# Antibody Fv swaps against a Bacillales phosphopantetheine-binding protein

Target, the phosphopantetheine-binding protein (residues written without a prefix): MLTEKMMIDTVQKICGDKEATLETRFQELDMDSTNVIEILVELEIALNIDILDDSLNLDNFSTLKDAFDYISRIVAKTGR

Starting Fv (heavy chain H:, light chain L:, each numbered sequentially): VH: EVKLLESGPGLVAPSESLSITCTISGFSLTRHSLSWIRQPPGKGLEWLGVIGRGGKTHFNSLFKSRLSITRDNSKSQVFLEMDSLQTDDTAMYYCAKHEARFMIDYWGQGTSVTVSS VL: EIVMTQSPKFMSTSIGDRVNITCKATQNIYNIITWYQQKPGQSPQALIFLASKRLTGVPARFTGSGSGTDFTLTINNVKSEDLADYFCLQSSQWPLTFGSGTKLEIK

Computed backbone of the complex, before any changes:
């Protein structure tokens, strides 16, 4: 199950000790698209799901919540 | 310890079908995707397709009409089927494990397939 | 489909040299590139994933760099055991596509 804590912990593993909430923008953490990909890969492994697909567009990921909502949708679909 | 082992027919006549089995150990097909890749003699690698951890497949469009990938999770086996083989399908065929969807980390030893009369 | 243009096709070098192998993608692949080594008679083995991250057990003389469309594998202080073919793989989108390969020979 993807939780807010799991998302934030994974992001902090990549960005260090910076404070973050779901409302935090990736840019505020000095994260670029490569860091976002690293986060998605970590979560794919942790959740044992295929998160990334051909429709992935990182331009849609401005805040941590954007990524959380995307992954949550995939988790819900896979759980069926 | 992760292992993958391909087993195929070796020699196939033109226009006939190819069937290769990948037997895996040290990981689960329900947790990791598996790709098929081939390497024609003296040439580069060609990705053929993948079966995901949920059983969904995706194929390279160049081969899509001739390929089938299926699996038996209880036997830890993945199967590649290819129809209508021609001599340019002669290659070493590999199965390969994904650690993540974007990351192929372990390859089998490969099995040689020669298409000849 | 994304074409990976790899160069050089062949390289002959001496032990101790520094070698650069490049892959250029026809469109942005972020950092979603893996470098493989294939020694004679063997299957490929992963060296570097996500452009710059060495897999466990890979010697530090192998380094990867780049992002976007231009990527480099660098082999510092080449050793005789580095005789191999080298390939890049983009996995940012289907179909997965490989560079054409670089054959590294030791003089």
């Amino acid at each position: 199950m993807l939780t807010e804590k799991m998302m934030i912990d994974t992001v902090q593993k990549i960005c260090g000790d910076k404070e973050a909430t779901l409302e935090t923008r990736f840019q505020e953490l000095d994260m670029d698209s490569t860091n976002v990909i690293e986060i998605l890969v970590e979560l794919e492994i942790a959740l044992n799901i295929d998160i990334l697909d051909d429709s992935l567009n990182l331009d849609n990921f401005s805040t941590l919540k954007d990524a959380f909502d995307y992954i949550s949708r995939i988790v819900a679909k896979t759980g069926r | 310890e992760v292992k993958l082992l391909e087993s195929g027919p070796g020699l196939v006549a033109p226009s006939e079908s190819l069937s290769i089995t990948c037997t895996i150990s040290g990981f689960s097909l329900t947790r990791h995707s598996l790709s098929w890749i081939r390497q024609p003699p003296g040439k580069g690698l060609e990705w053929l397709g993948v079966i995901g951890r949920g059983g969904k497949t995706h194929f390279n469009s160049l081969f899509k009409s001739r390929l089938s990938i299926t699996r038996d999770n209880s036997k830890s086996q993945v199967f590649l089927e290819m129809d209508s083989l021609q001599t340019d399908d002669t290659a070493m065929y590999y199965c390969a494990k994904h650690e993540a969807r974007f990351m192929i980390d372990y390859w089998g030893q490969g099995t040689s397939v020669t298409v000849s009369s | 489909e994304i074409v990976m243009t790899q160069s050089p096709k062949f390289m002959s070098t001496s032990i101790g040299d520094r070698v650069n192998i490049t892959c250029k993608a026809t469109q942005n692949i972020y950092n979603i590139i893996t470098w493989y080594q294939q020694k004679p008679g063997q299957s490929p083995q992963a060296l570097i994933f996500l452009a710059s991250k060495r897999l466990t057990g890979v010697p530090a003389r192998f380094t990867g760099s780049g992002s976007g469309t231009d990527f480099t594998l660098t082999i510092n202080n080449v050793k005789s055991e580095d005789l191999a073919d080298y390939f890049c793989l983009q996995s940012s989108q289907w179909p997965l596509t490989f560079g054409s390969g670089t054959k590294l020979e030791i003089k």

All structures and outcomes here came from computational predictions of the interface, not from measurements.

## H:p.Arg53Ile

The predicted affinity conferred by H:p.Arg53Ile trailed far behind that of the starting design. In CDR-H2, H:Arg53 had packed against a target loop, hydrogen-bonding to Asn48 and the Ile49 backbone and forming a salt bridge with Asp50. Isoleucine's side chain can make none of these bonds, and the candidate had no reliable pose.

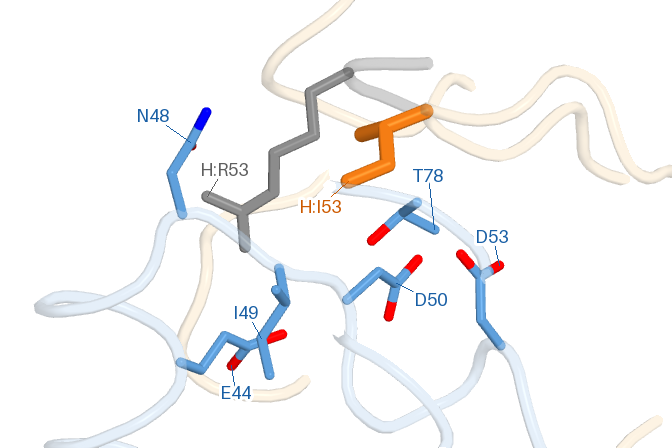
H:p.Arg53Ile near Asn48, Ile49 and Asp50, with the old side chain gray, the new one orange and target residues blue. These views use one predicted model apiece and draw its polar contacts as dashes; the description keeps to bonds found in a majority of the models.

## H:p.Arg53Trp and H:p.Arg101Trp

Bearing H:p.Arg53Trp and H:p.Arg101Trp, the binder was predicted to bind much less strongly. In CDR-H3, H:Arg101 had packed against Leu52 and Asp53 and hydrogen-bonded to Glu44 and the Leu52 backbone. Removing two positive charges facing an acidic surface was plausibly costly, but the placement was too uncertain to show new contacts.

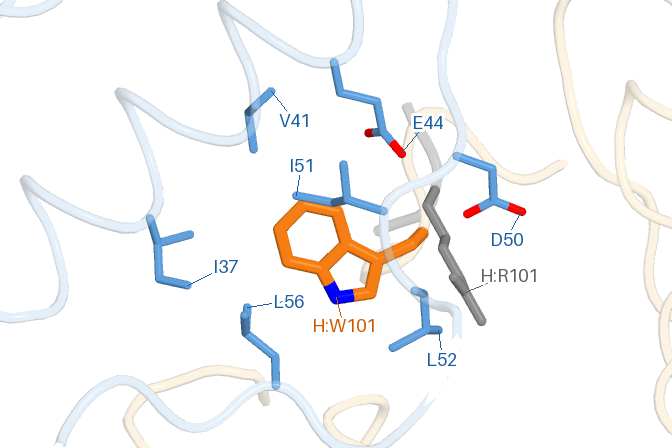
H:p.Arg101Trp near Glu44, Ile51 and Leu52.

## H:p.Arg53Glu

Incorporating H:p.Arg53Glu was predicted to reduce affinity. No dependable pose emerged, though replacing the salt-bridge partner of Asp50 with another acid would be expected to turn attraction into repulsion.

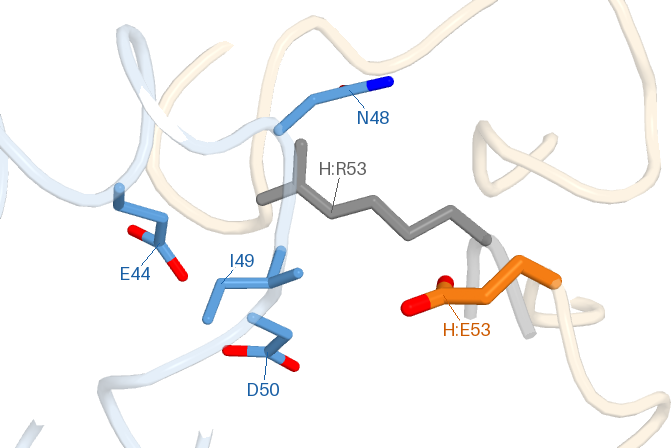
H:p.Arg53Glu near Glu44, Asn48 and Asp50.

## H:p.Arg31Tyr and H:p.Phe102Trp

Carrying H:p.Arg31Tyr and H:p.Phe102Trp, the binder was impaired in predicted binding. H:Arg31 in CDR-H1 had rested on Asn48, and H:Phe102 in CDR-H3 on Ile37 and Leu52. The new rings may have fitted poorly, but the pose was unresolved and neither swap could be singled out.

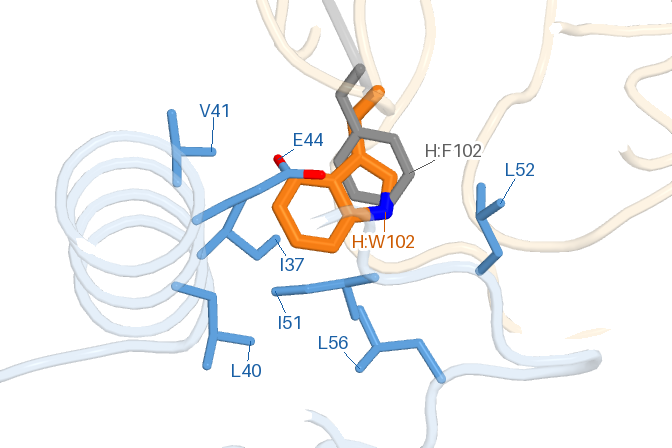
H:p.Phe102Trp near Ile37, Val41 and Leu52.

## H:p.Arg31Lys

The modelled effect of H:p.Arg31Lys on binding was about neutral. Lysine kept the charge and the packing on Asn48, while L:Leu50 gained contact with Val41. Either long, basic side chain apparently served, and the starting design remained the best so far.

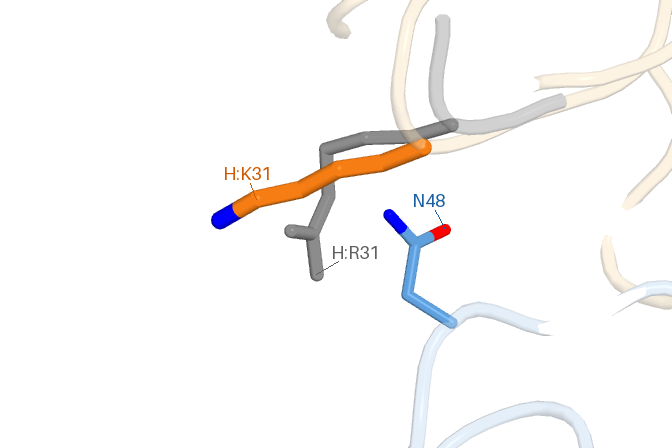
H:p.Arg31Lys beside Asn48.

## H:p.Arg53Trp

The computed affinity conferred by H:p.Arg53Trp alone fell below that of the starting design. Tryptophan cannot form the Asp50 salt bridge, and its placement was uncertain. The decline was smaller than when it was paired with H:p.Arg101Trp, suggesting that the second swap had added a cost.

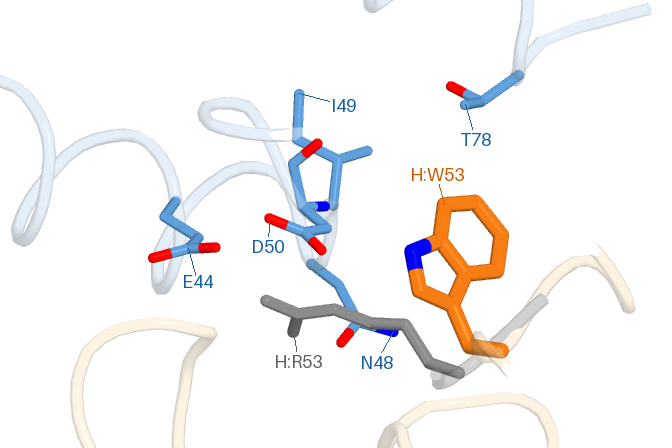
H:p.Arg53Trp near Asn48, Ile49 and Asp50.

## H:p.Gly52Arg and H:p.Phe102Tyr

With H:p.Gly52Arg and H:p.Phe102Tyr, the binder was predicted to bind with roughly unchanged strength. Where H:Gly52 in CDR-H2 had only grazed Asp50, arginine formed salt bridges with Asp50 and Asp53. However, H:Tyr102 lost the Ile37 packing and merely brushed Leu52, and the H:Arg101 backbone lost its bond to Glu44. Gains and losses may have cancelled, and neither swap was kept.

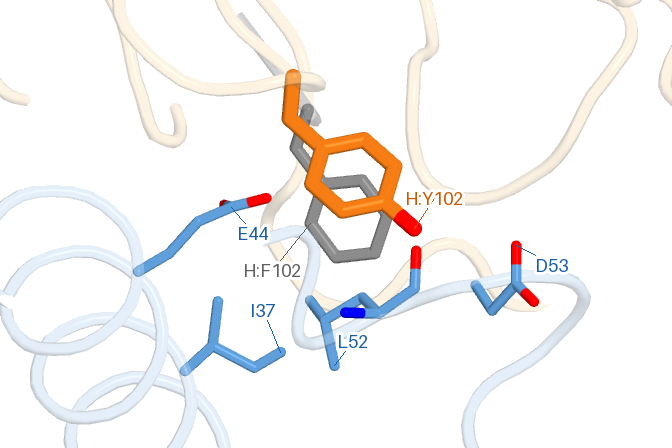
H:p.Phe102Tyr near Ile37 and Leu52.

## L:p.Ile32Val

Incorporating L:p.Ile32Val boosted predicted affinity, making this candidate the best design so far. Valine, one carbon smaller, kept this CDR-L1 position packed on helical Ile37. Elsewhere, H:Phe102 reached Leu56, L:Ser92 formed a backbone-to-backbone hydrogen bond with Leu56, and L:Gln93 met Ser55. The trimmed side chain may have let CDR-L3 settle closer to that loop.

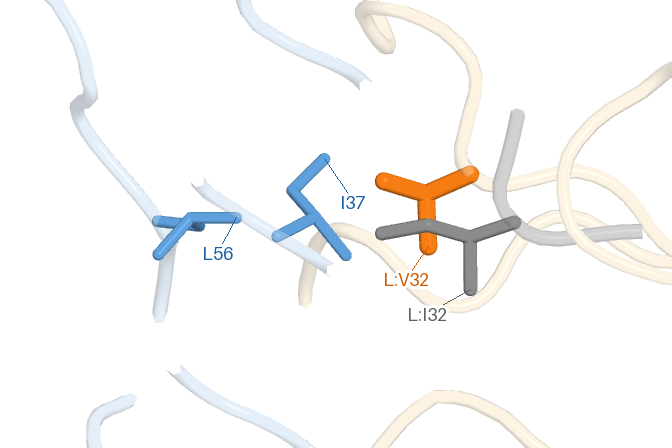
L:p.Ile32Val near Ile37 and Leu56.

## H:p.Arg53Ala

Carrying H:p.Arg53Ala, the binder had weaker modelled binding than the best design so far. There, H:Arg53 formed salt bridges with both Glu44 and Asp50, whereas alanine scarcely reached Asp50. The pose moved, and backbone hydrogen bonds from H:Thr30 to Asn48, H:Arg101 to Glu44 and L:Ser92 to Leu56 disappeared. The arginine thus seemed to anchor the wider interface.

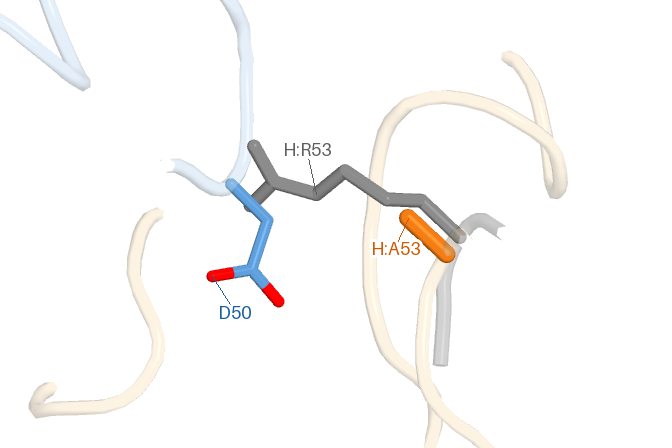
H:p.Arg53Ala near Asp50, with the old binder overlaid on the new pose.

## L:p.Asn31Leu and L:p.Ser92Asn

The predicted effect of L:p.Asn31Leu with L:p.Ser92Asn was strongly detrimental. Leucine in CDR-L1 still packed on Thr34 but could not retain asparagine's hydrogen bond to it. In CDR-L3, L:Asn92 lost the backbone bond to Leu56 and found no stable partner. The heavy chain also lost contacts with Asn48 and Leu56, suggesting broad loosening that could not be assigned to either swap.

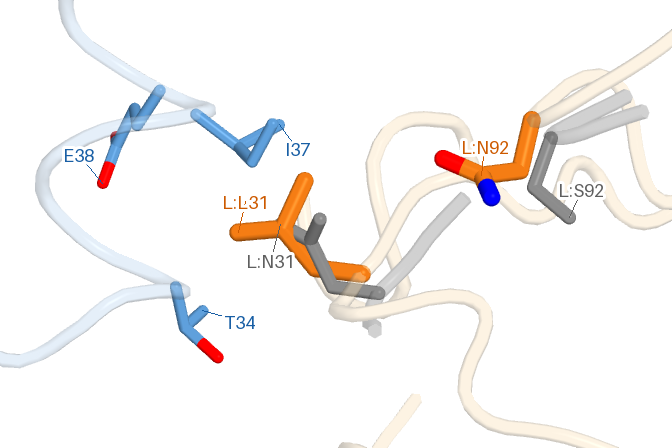
L:p.Asn31Leu and L:p.Ser92Asn, with Thr34, Ile37 and Glu38 drawn and the old binder overlaid on the new pose.

## H:p.Arg101Lys and L:p.Trp94His

The expected affinity conferred by H:p.Arg101Lys and L:p.Trp94His roughly equalled that of the best design so far. Lysine kept the backbone bond to Glu44 and exchanged hydrogen bonds to the Ile51 and Asp53 backbones for one to Leu52. In CDR-L3, histidine retained tryptophan's bonds to the Asp53 and Asp54 backbones, but lost the Leu52 bond and Asp54 packing. H:His58 gained contact with Asp53. The exchanges apparently balanced, and the pair was not kept.

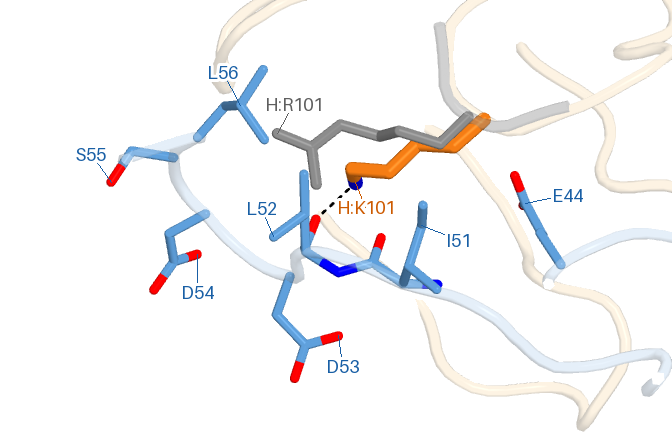
H:p.Arg101Lys near Glu44, Ile51, Leu52 and Asp53.

## H:p.Arg101Gln and L:p.Trp94Ser

Bearing H:p.Arg101Gln and L:p.Trp94Ser, the binder was predicted to bind more strongly, and both swaps were carried forward. Glutamine kept the backbone bond to Glu44 and packed on Ile51 and Leu52 in place of arginine's hydrogen bonds to the loop. Serine held none of tryptophan's contacts, and L:Tyr30 left Ser33. Smaller side chains may have eased crowding, but the contacts did not clearly explain the gain.

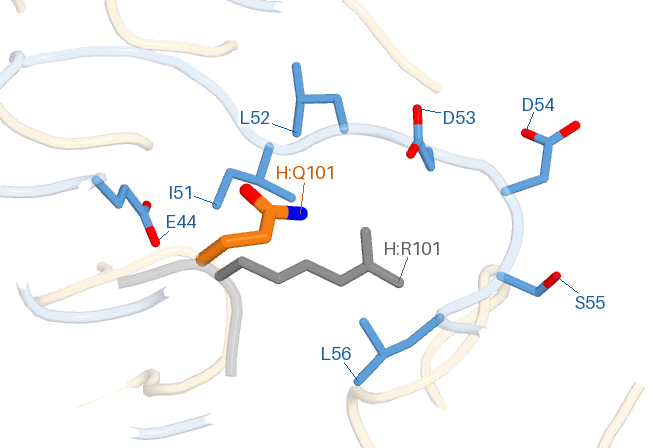
H:p.Arg101Gln near Glu44, Ile51 and Leu52.

## H:p.Phe102Tyr and L:p.Ser94Leu

Incorporating H:p.Phe102Tyr and L:p.Ser94Leu lowered computed affinity. Tyrosine kept Leu56 and added Val41, Ile51 and Leu52, but again lost Ile37. L:Leu94 only skimmed Leu52, while L:Tyr30 regained Ser33. The wider contact did not pay off, perhaps because a hydroxyl suited this hydrophobic patch poorly, though leucine could also have been responsible.

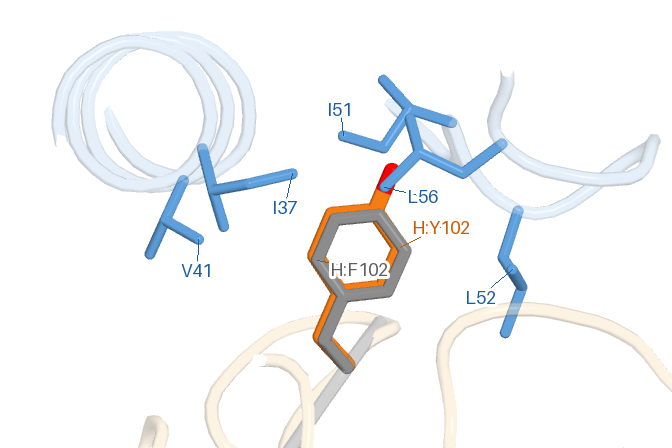
H:p.Phe102Tyr among Ile37, Val41, Ile51, Leu52 and Leu56.

## H:p.Met103Ile and L:p.Ser92Phe

Carrying H:p.Met103Ile and L:p.Ser92Phe, the binder was greatly improved in predicted binding and became the best design so far. In CDR-H3, isoleucine just grazed Val41, as methionine had. L:Phe92 replaced serine's backbone bond with packing on Leu56, which H:Phe102 and L:Tyr30 no longer touched. L:Tyr30 also traded Ile37 for Ser33, L:Asn31 reached Ile37, and L:Gln93 bonded to the Asp54 backbone. Covering Leu56 with an aromatic ring was a plausible source of the gain, although neither swap was tested alone.

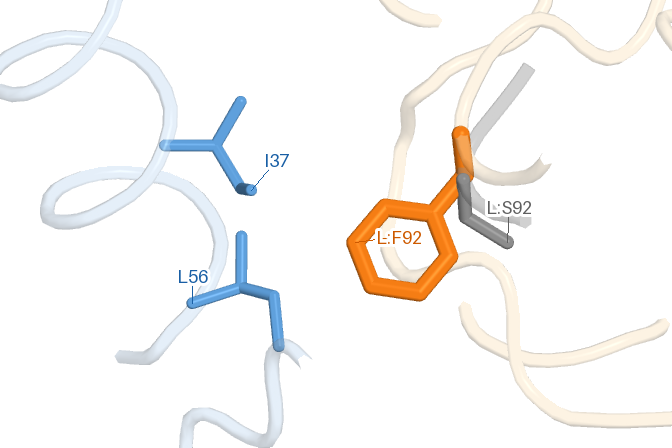
L:p.Ser92Phe near Ile37 and Leu56.

## H:p.Gln101Tyr and L:p.Ser94His

The modelled effect of H:p.Gln101Tyr with L:p.Ser94His was unfavorable. Tyrosine retained the Glu44 bond and Leu52 packing but traded Ile51 for Asp50. Histidine packed on Leu52, giving up the backbone bond to Asp54 that L:Ser94 had by then acquired. H:Phe102 gained Ile51 and Leu52, but H:His58 left Leu52, and the bonds from L:Gln93 to Asp54 and L:Tyr30 to Leu58 vanished. The two rings may have crowded the loop.

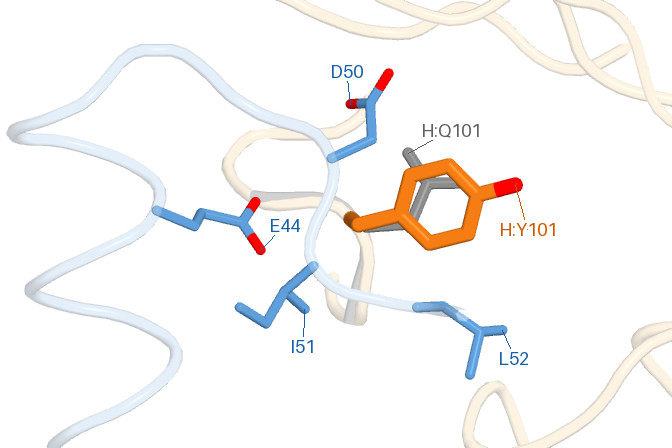
H:p.Gln101Tyr near Glu44, Asp50, Ile51 and Leu52.

## H:p.Arg53Tyr and H:p.Glu99Ile

The predicted affinity conferred by H:p.Arg53Tyr and H:p.Glu99Ile fell far short of that of the best design so far. Tyrosine lost arginine's salt bridges and hydrogen bonds, landing on Ile74 and Thr78 as the pose changed. In CDR-H3, H:Ile99 packed on Ile45, which glutamate had hardly touched, but H:Ala100 lost that contact. New H:Arg31 bonds to the backbones of Leu47, Asn48 and Asp50 evidently did not compensate. Losing H:Arg53 was the likelier cause, given the earlier swaps there.

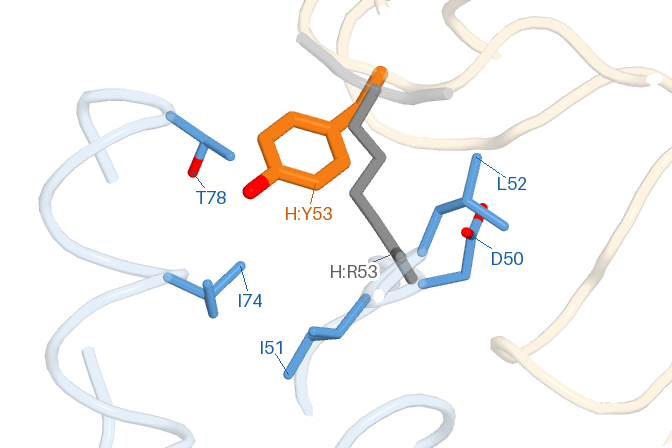
H:p.Arg53Tyr with Asp50, Ile74 and Thr78 drawn and the old binder overlaid on the new pose.

## The best design and what the predictions favored

The best design overall combined H:p.Arg101Gln, H:p.Met103Ile, L:p.Ile32Val, L:p.Ser92Phe and L:p.Trp94Ser. It was predicted to bind far more strongly than the start, with a confidently modelled interface.

Final sequence: VH: EVKLLESGPGLVAPSESLSITCTISGFSLTRHSLSWIRQPPGKGLEWLGVIGRGGKTHFNSLFKSRLSITRDNSKSQVFLEMDSLQTDDTAMYYCAKHEAQFIIDYWGQGTSVTVSS VL: EIVMTQSPKFMSTSIGDRVNITCKATQNIYNVITWYQQKPGQSPQALIFLASKRLTGVPARFTGSGSGTDFTLTINNVKSEDLADYFCLQSFQSPLTFGSGTKLEIK

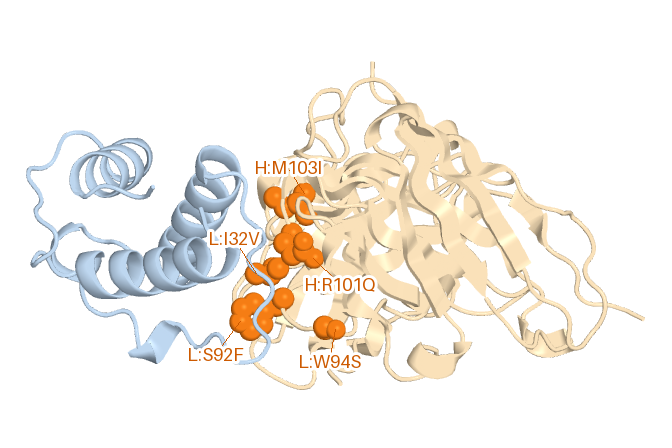
The whole final complex, with the target pale blue, the binder pale orange and side chains differing from the start as orange spheres.

Above all, the predictions favored H:Arg53, whose long, positive side chain bridged Glu44 and Asp50 and hydrogen-bonded to Asn48 and Ile49. Arginine or lysine served at H:31 beside Asn48, and L:Lys53 paired with Glu38 throughout the comparison of starting and final designs.

Around Ile37 and Leu56, they favored well-fitted hydrophobic side chains: H:Phe102 and the compact L:Val32 on Ile37, and L:Phe92, introduced alongside H:Ile103, on Leu56. Along the loop from Ile51 to Asp54, they favored the modest, neutral polar pair H:Gln101 and L:Ser94.

The swaps to avoid were those replacing H:Arg53, since every candidate without it fared worse. On evidence from paired swaps only, the predictions also argued against large rings at H:101, tyrosine or tryptophan at H:102, and combining L:Leu31 with L:Asn92.